Engineer: The target is a nuclease-like protein from the Microgenomates group, possibly just one domain of it: MATETIRIDKSTEKVVRIIDGDTFEINGGIKVRLIGIDTPEMKNRNMTIDCFALEAKQKLESLLVGKEVFLIKDVSETDKYGRLLRYAFLGDEMINDTLVKGGYAKISTFPPDVKFKDQLLVSERQARESNSGLWSTCE

The starting binder is a nanobody, numbered sequentially along its chain: QVQLVESGGGLVQAEGSLRLSCLVSGDIGNPYAMGWYRQAPGKQREFVARIYFGDDAEYADSVRGRFTISKDNSKKTLYLQMGSLQPEDTAVYYCRLGGVGSYWGQGTQVTVSS

How does it sit?

Analyst: The binder's Tyr32 in CDR1 and Tyr52 and Phe53 in CDR2 cover a hydrophobic patch that includes the target's Phe70, Ile72, Phe89, Met94 and Phe116. Salt bridges surround it, joining binder Asp55, Asp56, Arg64 and Arg96 to target Arg7, Lys10, Asp9 and Asp92, respectively. All structures and outcomes here are a prediction model's view of the interface, not laboratory measurements. Each step is compared with the best design so far, the reference.

Engineer: What does Arg50Gln do in CDR2?

Analyst: It is predicted to bind far more weakly, so the reference stays. Arginine lies against the target's Gly91 and Asp92, whereas with glutamine the binder cannot be placed reliably. A long, positive side chain probably suits this acidic loop in a way that a shorter, neutral one cannot.

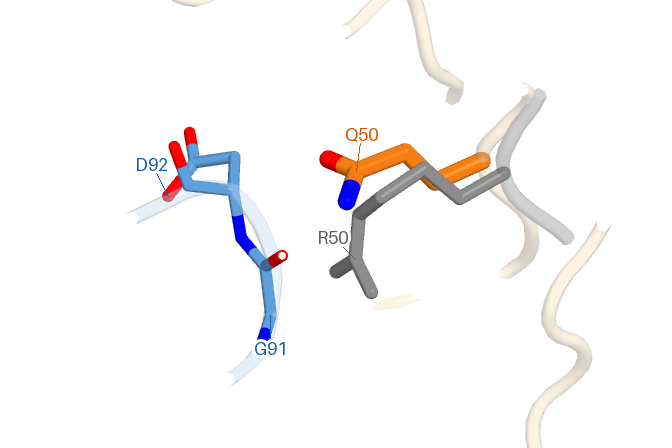
Arg50Gln beside target Gly91 and Asp92, with the old side chain gray, the new one orange and target residues blue. In every panel, a dashed line is a polar contact in that particular model; the text goes by what most predictions agree on, which may be fewer bonds.

Engineer: And Tyr32Phe, in CDR1?

Analyst: It scores about level with the reference and is not kept. Tyrosine rests against the target's Phe89, Met94, Asp97 and Phe116 and hydrogen-bonds to Asp97. Phenylalanine loses that bond but keeps all four neighbours and adds target Gln119, which suggests the hydroxyl is dispensable.

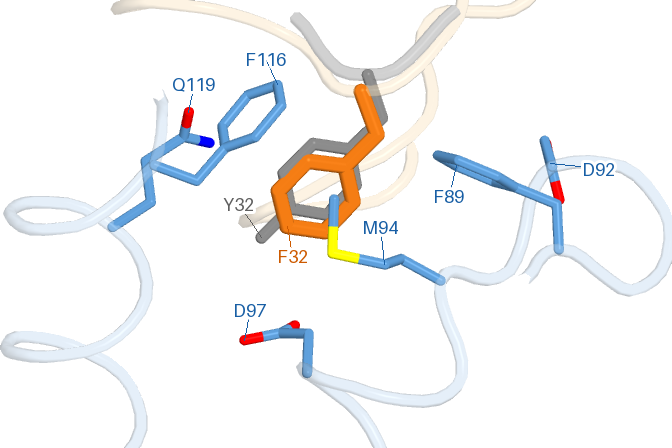
Tyr32Phe among target Phe89, Met94, Asp97, Phe116 and Gln119.

Engineer: What about Asp55Trp in CDR2?

Analyst: Predicted binding is essentially unchanged, and the reference stands. The salt bridge to target Arg7 disappears, and tryptophan only grazes target Ile8. Binder Asp56 and Ser70 also lose some packing. The bridge seems to contribute little, and the large ring finds no pocket to fill.

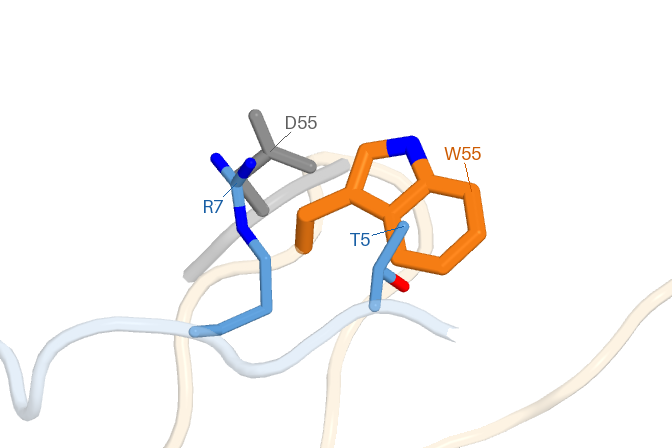
Asp55Trp near target Thr5 and Arg7.

Engineer: How do Asn30Asp and Tyr32Glu fare together in CDR1?

Analyst: The pair is expected to hurt and is dropped. Binder Asn30 touches target Phe116 and makes a backbone hydrogen bond to Gln119; aspartate trades these for a salt bridge to target Lys115. Binder Glu32 keeps the hydrophobic neighbours and hydrogen-bonds to target Gln119, but puts a negative charge beside Asp97. That repulsion is a plausible cause, though the edits cannot be separated, and binder Asp55 and Ser70 lose polar contacts too.

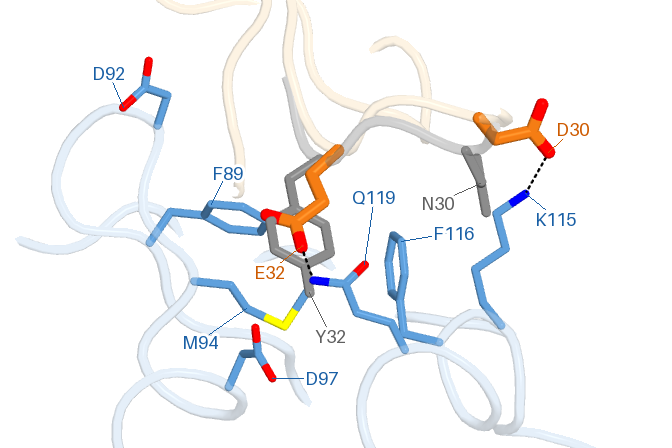
Asn30Asp and Tyr32Glu with target Phe89, Met94, Asp97, Lys115, Phe116 and Gln119.

Engineer: What happens with Glu58Gln in CDR2?

Analyst: The modelled interface improves, and this becomes the reference. Glutamate leans on target Phe70, while glutamine just brushes target Asp9 and Thr12. Elsewhere, target Asp92 gains a hydrogen bond from the binder's framework Tyr37 and a salt bridge from binder Arg50. Removing a negative charge near a hydrophobic ring and an aspartate may let the binder settle better.

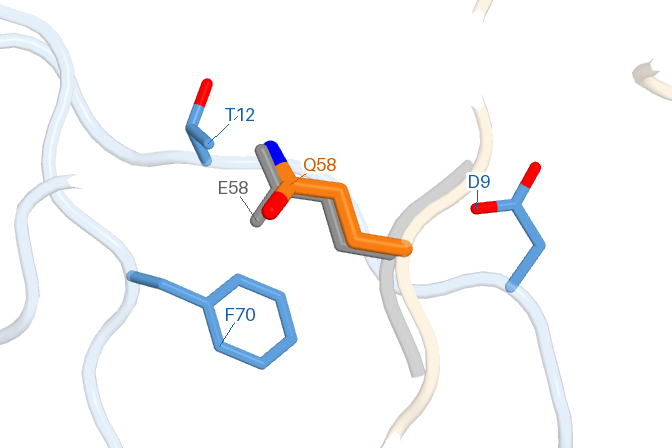
Glu58Gln near target Asp9, Thr12 and Phe70.

Engineer: Suppose CDR2 takes Gly54Arg and Asp55Gln.

Analyst: The result scores much like the reference, so neither edit is retained. Binder Gly54 hardly reaches target Ile72, whereas arginine lies against it and hydrogen-bonds to the backbone of target Asp74. Binder Gln55 still touches target Arg7 but cannot form the salt bridge, and binder Ser70 loses its hydrogen bond to target Glu4. The gains and losses may cancel, or all may be minor.

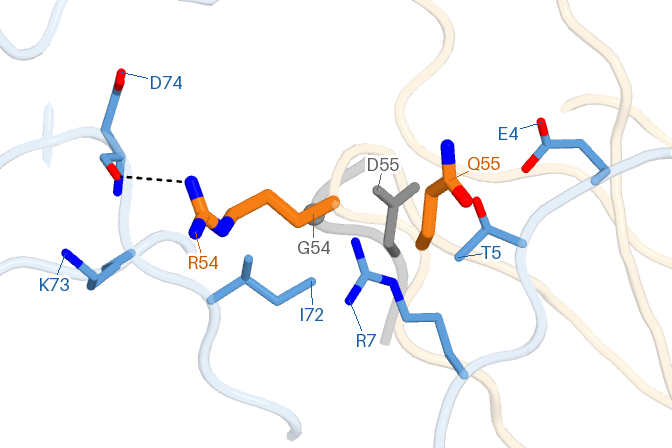
Gly54Arg and Asp55Gln near target Arg7, Ile72, Lys73 and Asp74.

Engineer: What does Ala33Lys do in CDR1?

Analyst: It is predicted to bind much worse and is discarded. Alanine sits at the very edge of contact with target Asp92, and with lysine no dependable pose emerges. Opposite charges might look attractive, but the binder's Arg50 and Arg96 already engage that aspartate. A third positive charge may be unwelcome, although there are no new contacts to confirm that.

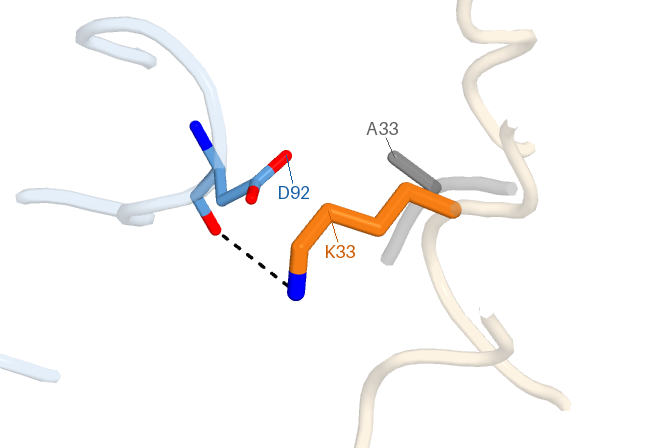
Ala33Lys beside target Asp92.

Engineer: And Tyr32Glu in CDR1 combined with Tyr52His in CDR2?

Analyst: The modelled interface deteriorates sharply, and the reference holds. Binder Tyr32 covers the patch around target Met94 and Phe116, with hydrogen bonds to Asp97 and Gln119. Binder Tyr52 covers target Phe70, Ile72 and Phe89 and bonds to the Gly91 backbone. With both replaced, the binder has no reliable placement. Making two hydrophobic contacts more polar probably undermines the core, but neither edit can be blamed alone.

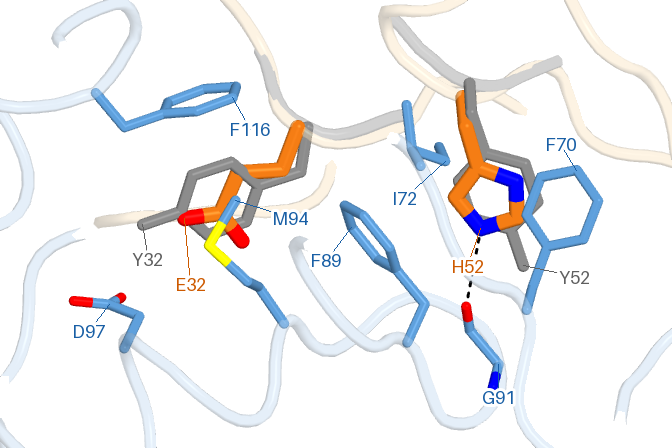
Tyr32Glu and Tyr52His with target Phe70, Ile72, Phe89, Gly91, Met94, Asp97 and Phe116.

Engineer: What comes of Asp55Gly in CDR2?

Analyst: It is expected to make little difference and is not adopted. Aspartate pairs with target Arg7, while glycine makes no lasting contact. Tryptophan, glutamine in a paired edit, and now glycine all give up this bridge without evident cost, so it appears optional.

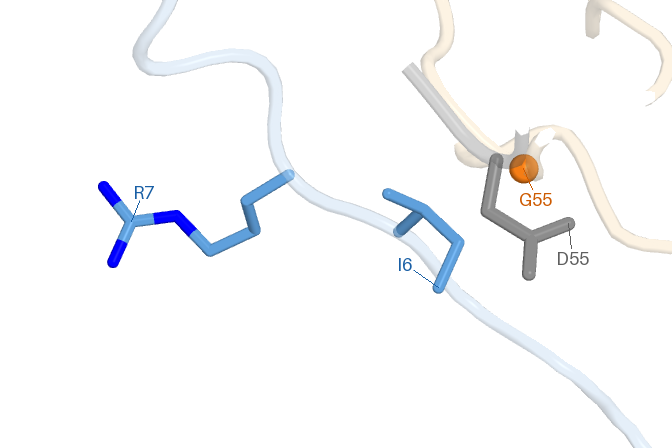
Asp55Gly near target Ile6 and Arg7.

Engineer: How about Tyr32Val in CDR1?

Analyst: It scores below the reference, which stays. Valine still touches the target's Phe89, Met94 and Phe116 but loses tyrosine's packing and hydrogen bonds with Asp97 and Gln119. Since phenylalanine holds level without a hydroxyl, the likely shortfall is the ring's size and reach.

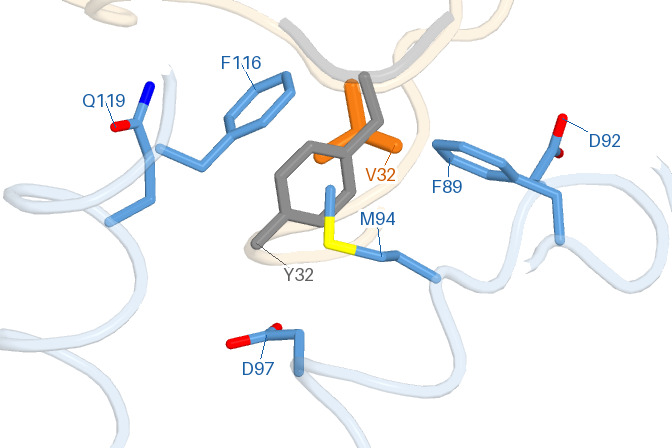
Tyr32Val among target Phe89, Met94, Asp97, Phe116 and Gln119.

Engineer: What does Asp56Glu change in CDR2?

Analyst: Predicted binding stays about the same, so aspartate remains. It touches target Lys10 and Phe70 and forms a salt bridge with the lysine. The longer glutamate stays against Lys10 without the bridge and swaps Phe70 for Ile72. This exact pairing seems unnecessary, though both residues are acidic, so the need for the charge is untested.

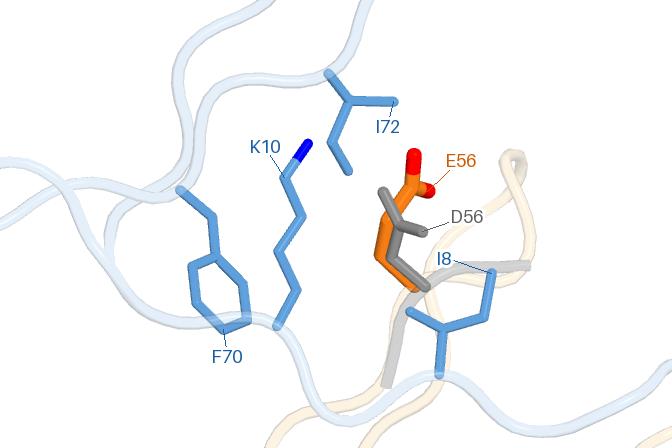
Asp56Glu near target Ile8, Lys10, Phe70 and Ile72.

Engineer: And Gly98Ala, in CDR3?

Analyst: It is predicted to bind more tightly and becomes the reference. Glycine has no consistent partner, whereas alanine's methyl group rests against target Asp92. Binder Ala57 also gains contact with target Arg7, while binder Ser70 loses some packing. The methyl may fill a small gap, and replacing glycine may steady the loop.

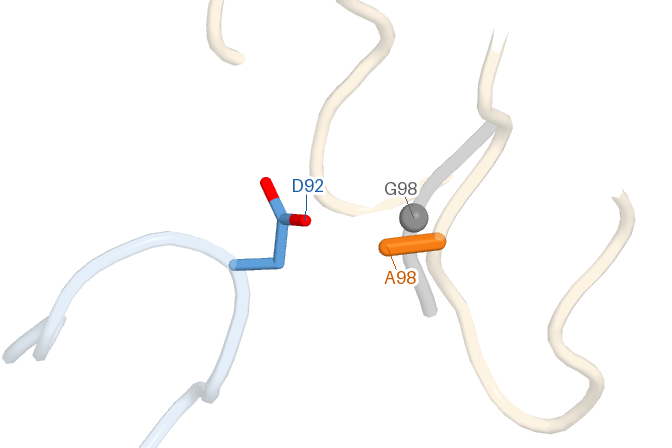
Gly98Ala beside target Asp92.

Engineer: What about Tyr52Phe in CDR2 with Val100Thr in CDR3?

Analyst: Together they are expected to help, and both enter the reference. Binder Phe52 keeps the ring against target Phe70, Ile72 and Phe89, giving up the hydrogen bond to the Gly91 backbone. Binder Val100 touches target Gln119, while threonine instead makes a backbone hydrogen bond to target Lys101. Binder Arg50 now rests against Asp92 without its salt bridge, and binder Arg64 loses packing with target Asp9. A plain ring may suit the hydrophobic strands and threonine the polar edge, but neither edit can claim the credit alone.

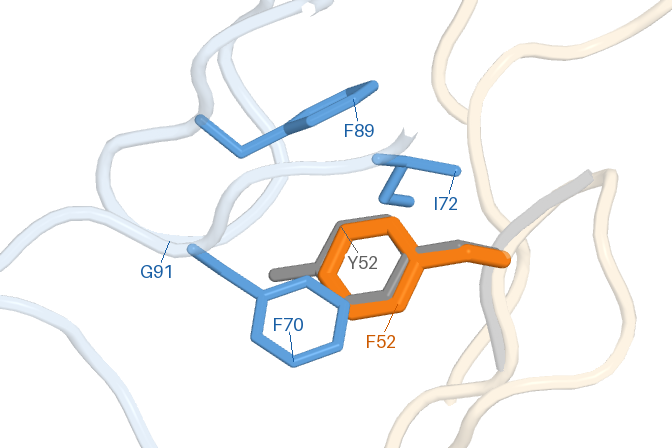
Tyr52Phe with target Phe70, Ile72, Phe89 and Gly91.

Engineer: How do Ala33Tyr in CDR1 and Ala57Gln in CDR2 fare?

Analyst: They score roughly even with the reference and are left out. Binder Tyr33 goes well beyond alanine's faint touch, meeting target Phe89 and Asp92 and bonding to the Asp92 backbone. Binder position 57 stays marginal, shifting from the target's Arg7 to Lys10 stretch toward Lys10 and Phe70. Among other rearrangements, binder Arg50 trades its packing for a hydrogen bond to the target's Gly91 backbone, and binder Phe53 loses target Phe89. New contacts seem to displace old ones. Tyrosine being accommodated also suggests that bulk alone does not explain the lysine result.

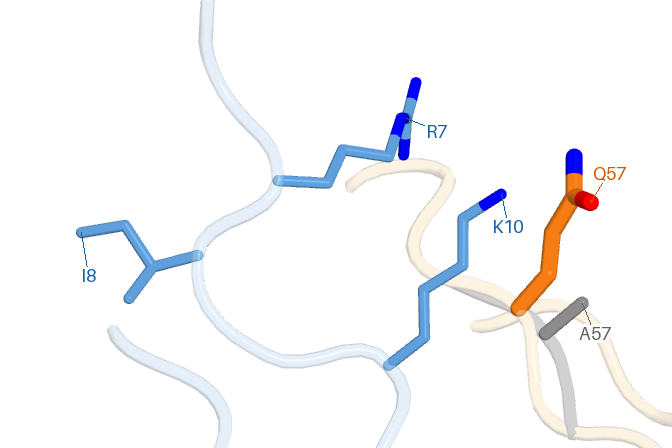
Ala57Gln near target Arg7, Ile8 and Lys10.

Engineer: What does Ala57Thr do in CDR2?

Analyst: It is predicted to bind better and becomes the reference. Alanine skims the target from Arg7 to Lys10, and threonine holds no regular contact at all, so the contacts do not explain the gain. Its branched side chain might favor the local backbone shape, but that is conjecture.

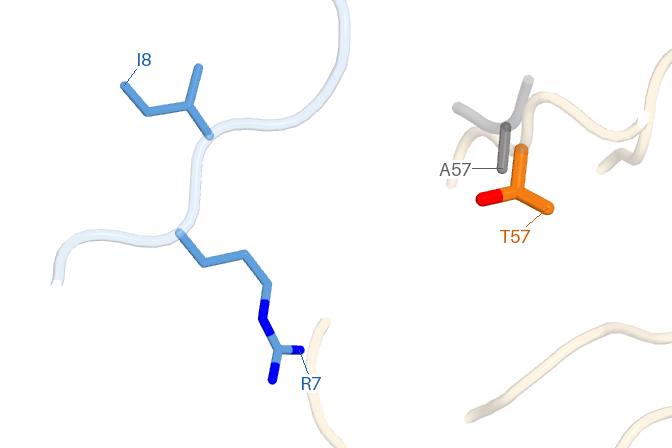
Ala57Thr near target Arg7 and Ile8.

Engineer: Which design comes out best overall?

Analyst: The one carrying Tyr52Phe, Ala57Thr, Glu58Gln, Gly98Ala and Val100Thr. It has a confidently modelled interface and is predicted to bind far better than the start. Its sequence is: QVQLVESGGGLVQAEGSLRLSCLVSGDIGNPYAMGWYRQAPGKQREFVARIFFGDDTQYADSVRGRFTISKDNSKKTLYLQMGSLQPEDTAVYYCRLAGTGSYWGQGTQVTVSS

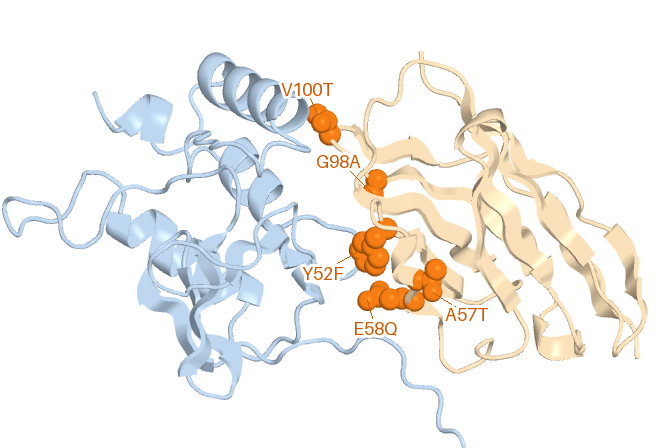
The final complex, with the target pale blue, the binder pale orange and side chains that differ from the start as orange spheres.

Engineer: So what does this target want from a binder?

Analyst: The predictions favor aromatic rings over its hydrophobic patch. Tyrosine or phenylalanine serves at binder position 32, and Phe52 and the unedited Phe53 cover the target's strands. Around target Asp92, the favored design has arginines at binder positions 50 and 96 and a small alanine at 98. At the edges, it has neutral, polar side chains at 57, 58 and 100, and retains binder Asn30, Asp56 and Arg64. Position 55 is permissive.

The predictions argue against shortening and neutralizing binder Arg50, putting lysine at 33, or shrinking the ring at 32. Glutamate at 32, near target Asp97, also looks unfavorable, though it appears only in paired edits. Extra contacts alone do not reliably improve the modelled interface.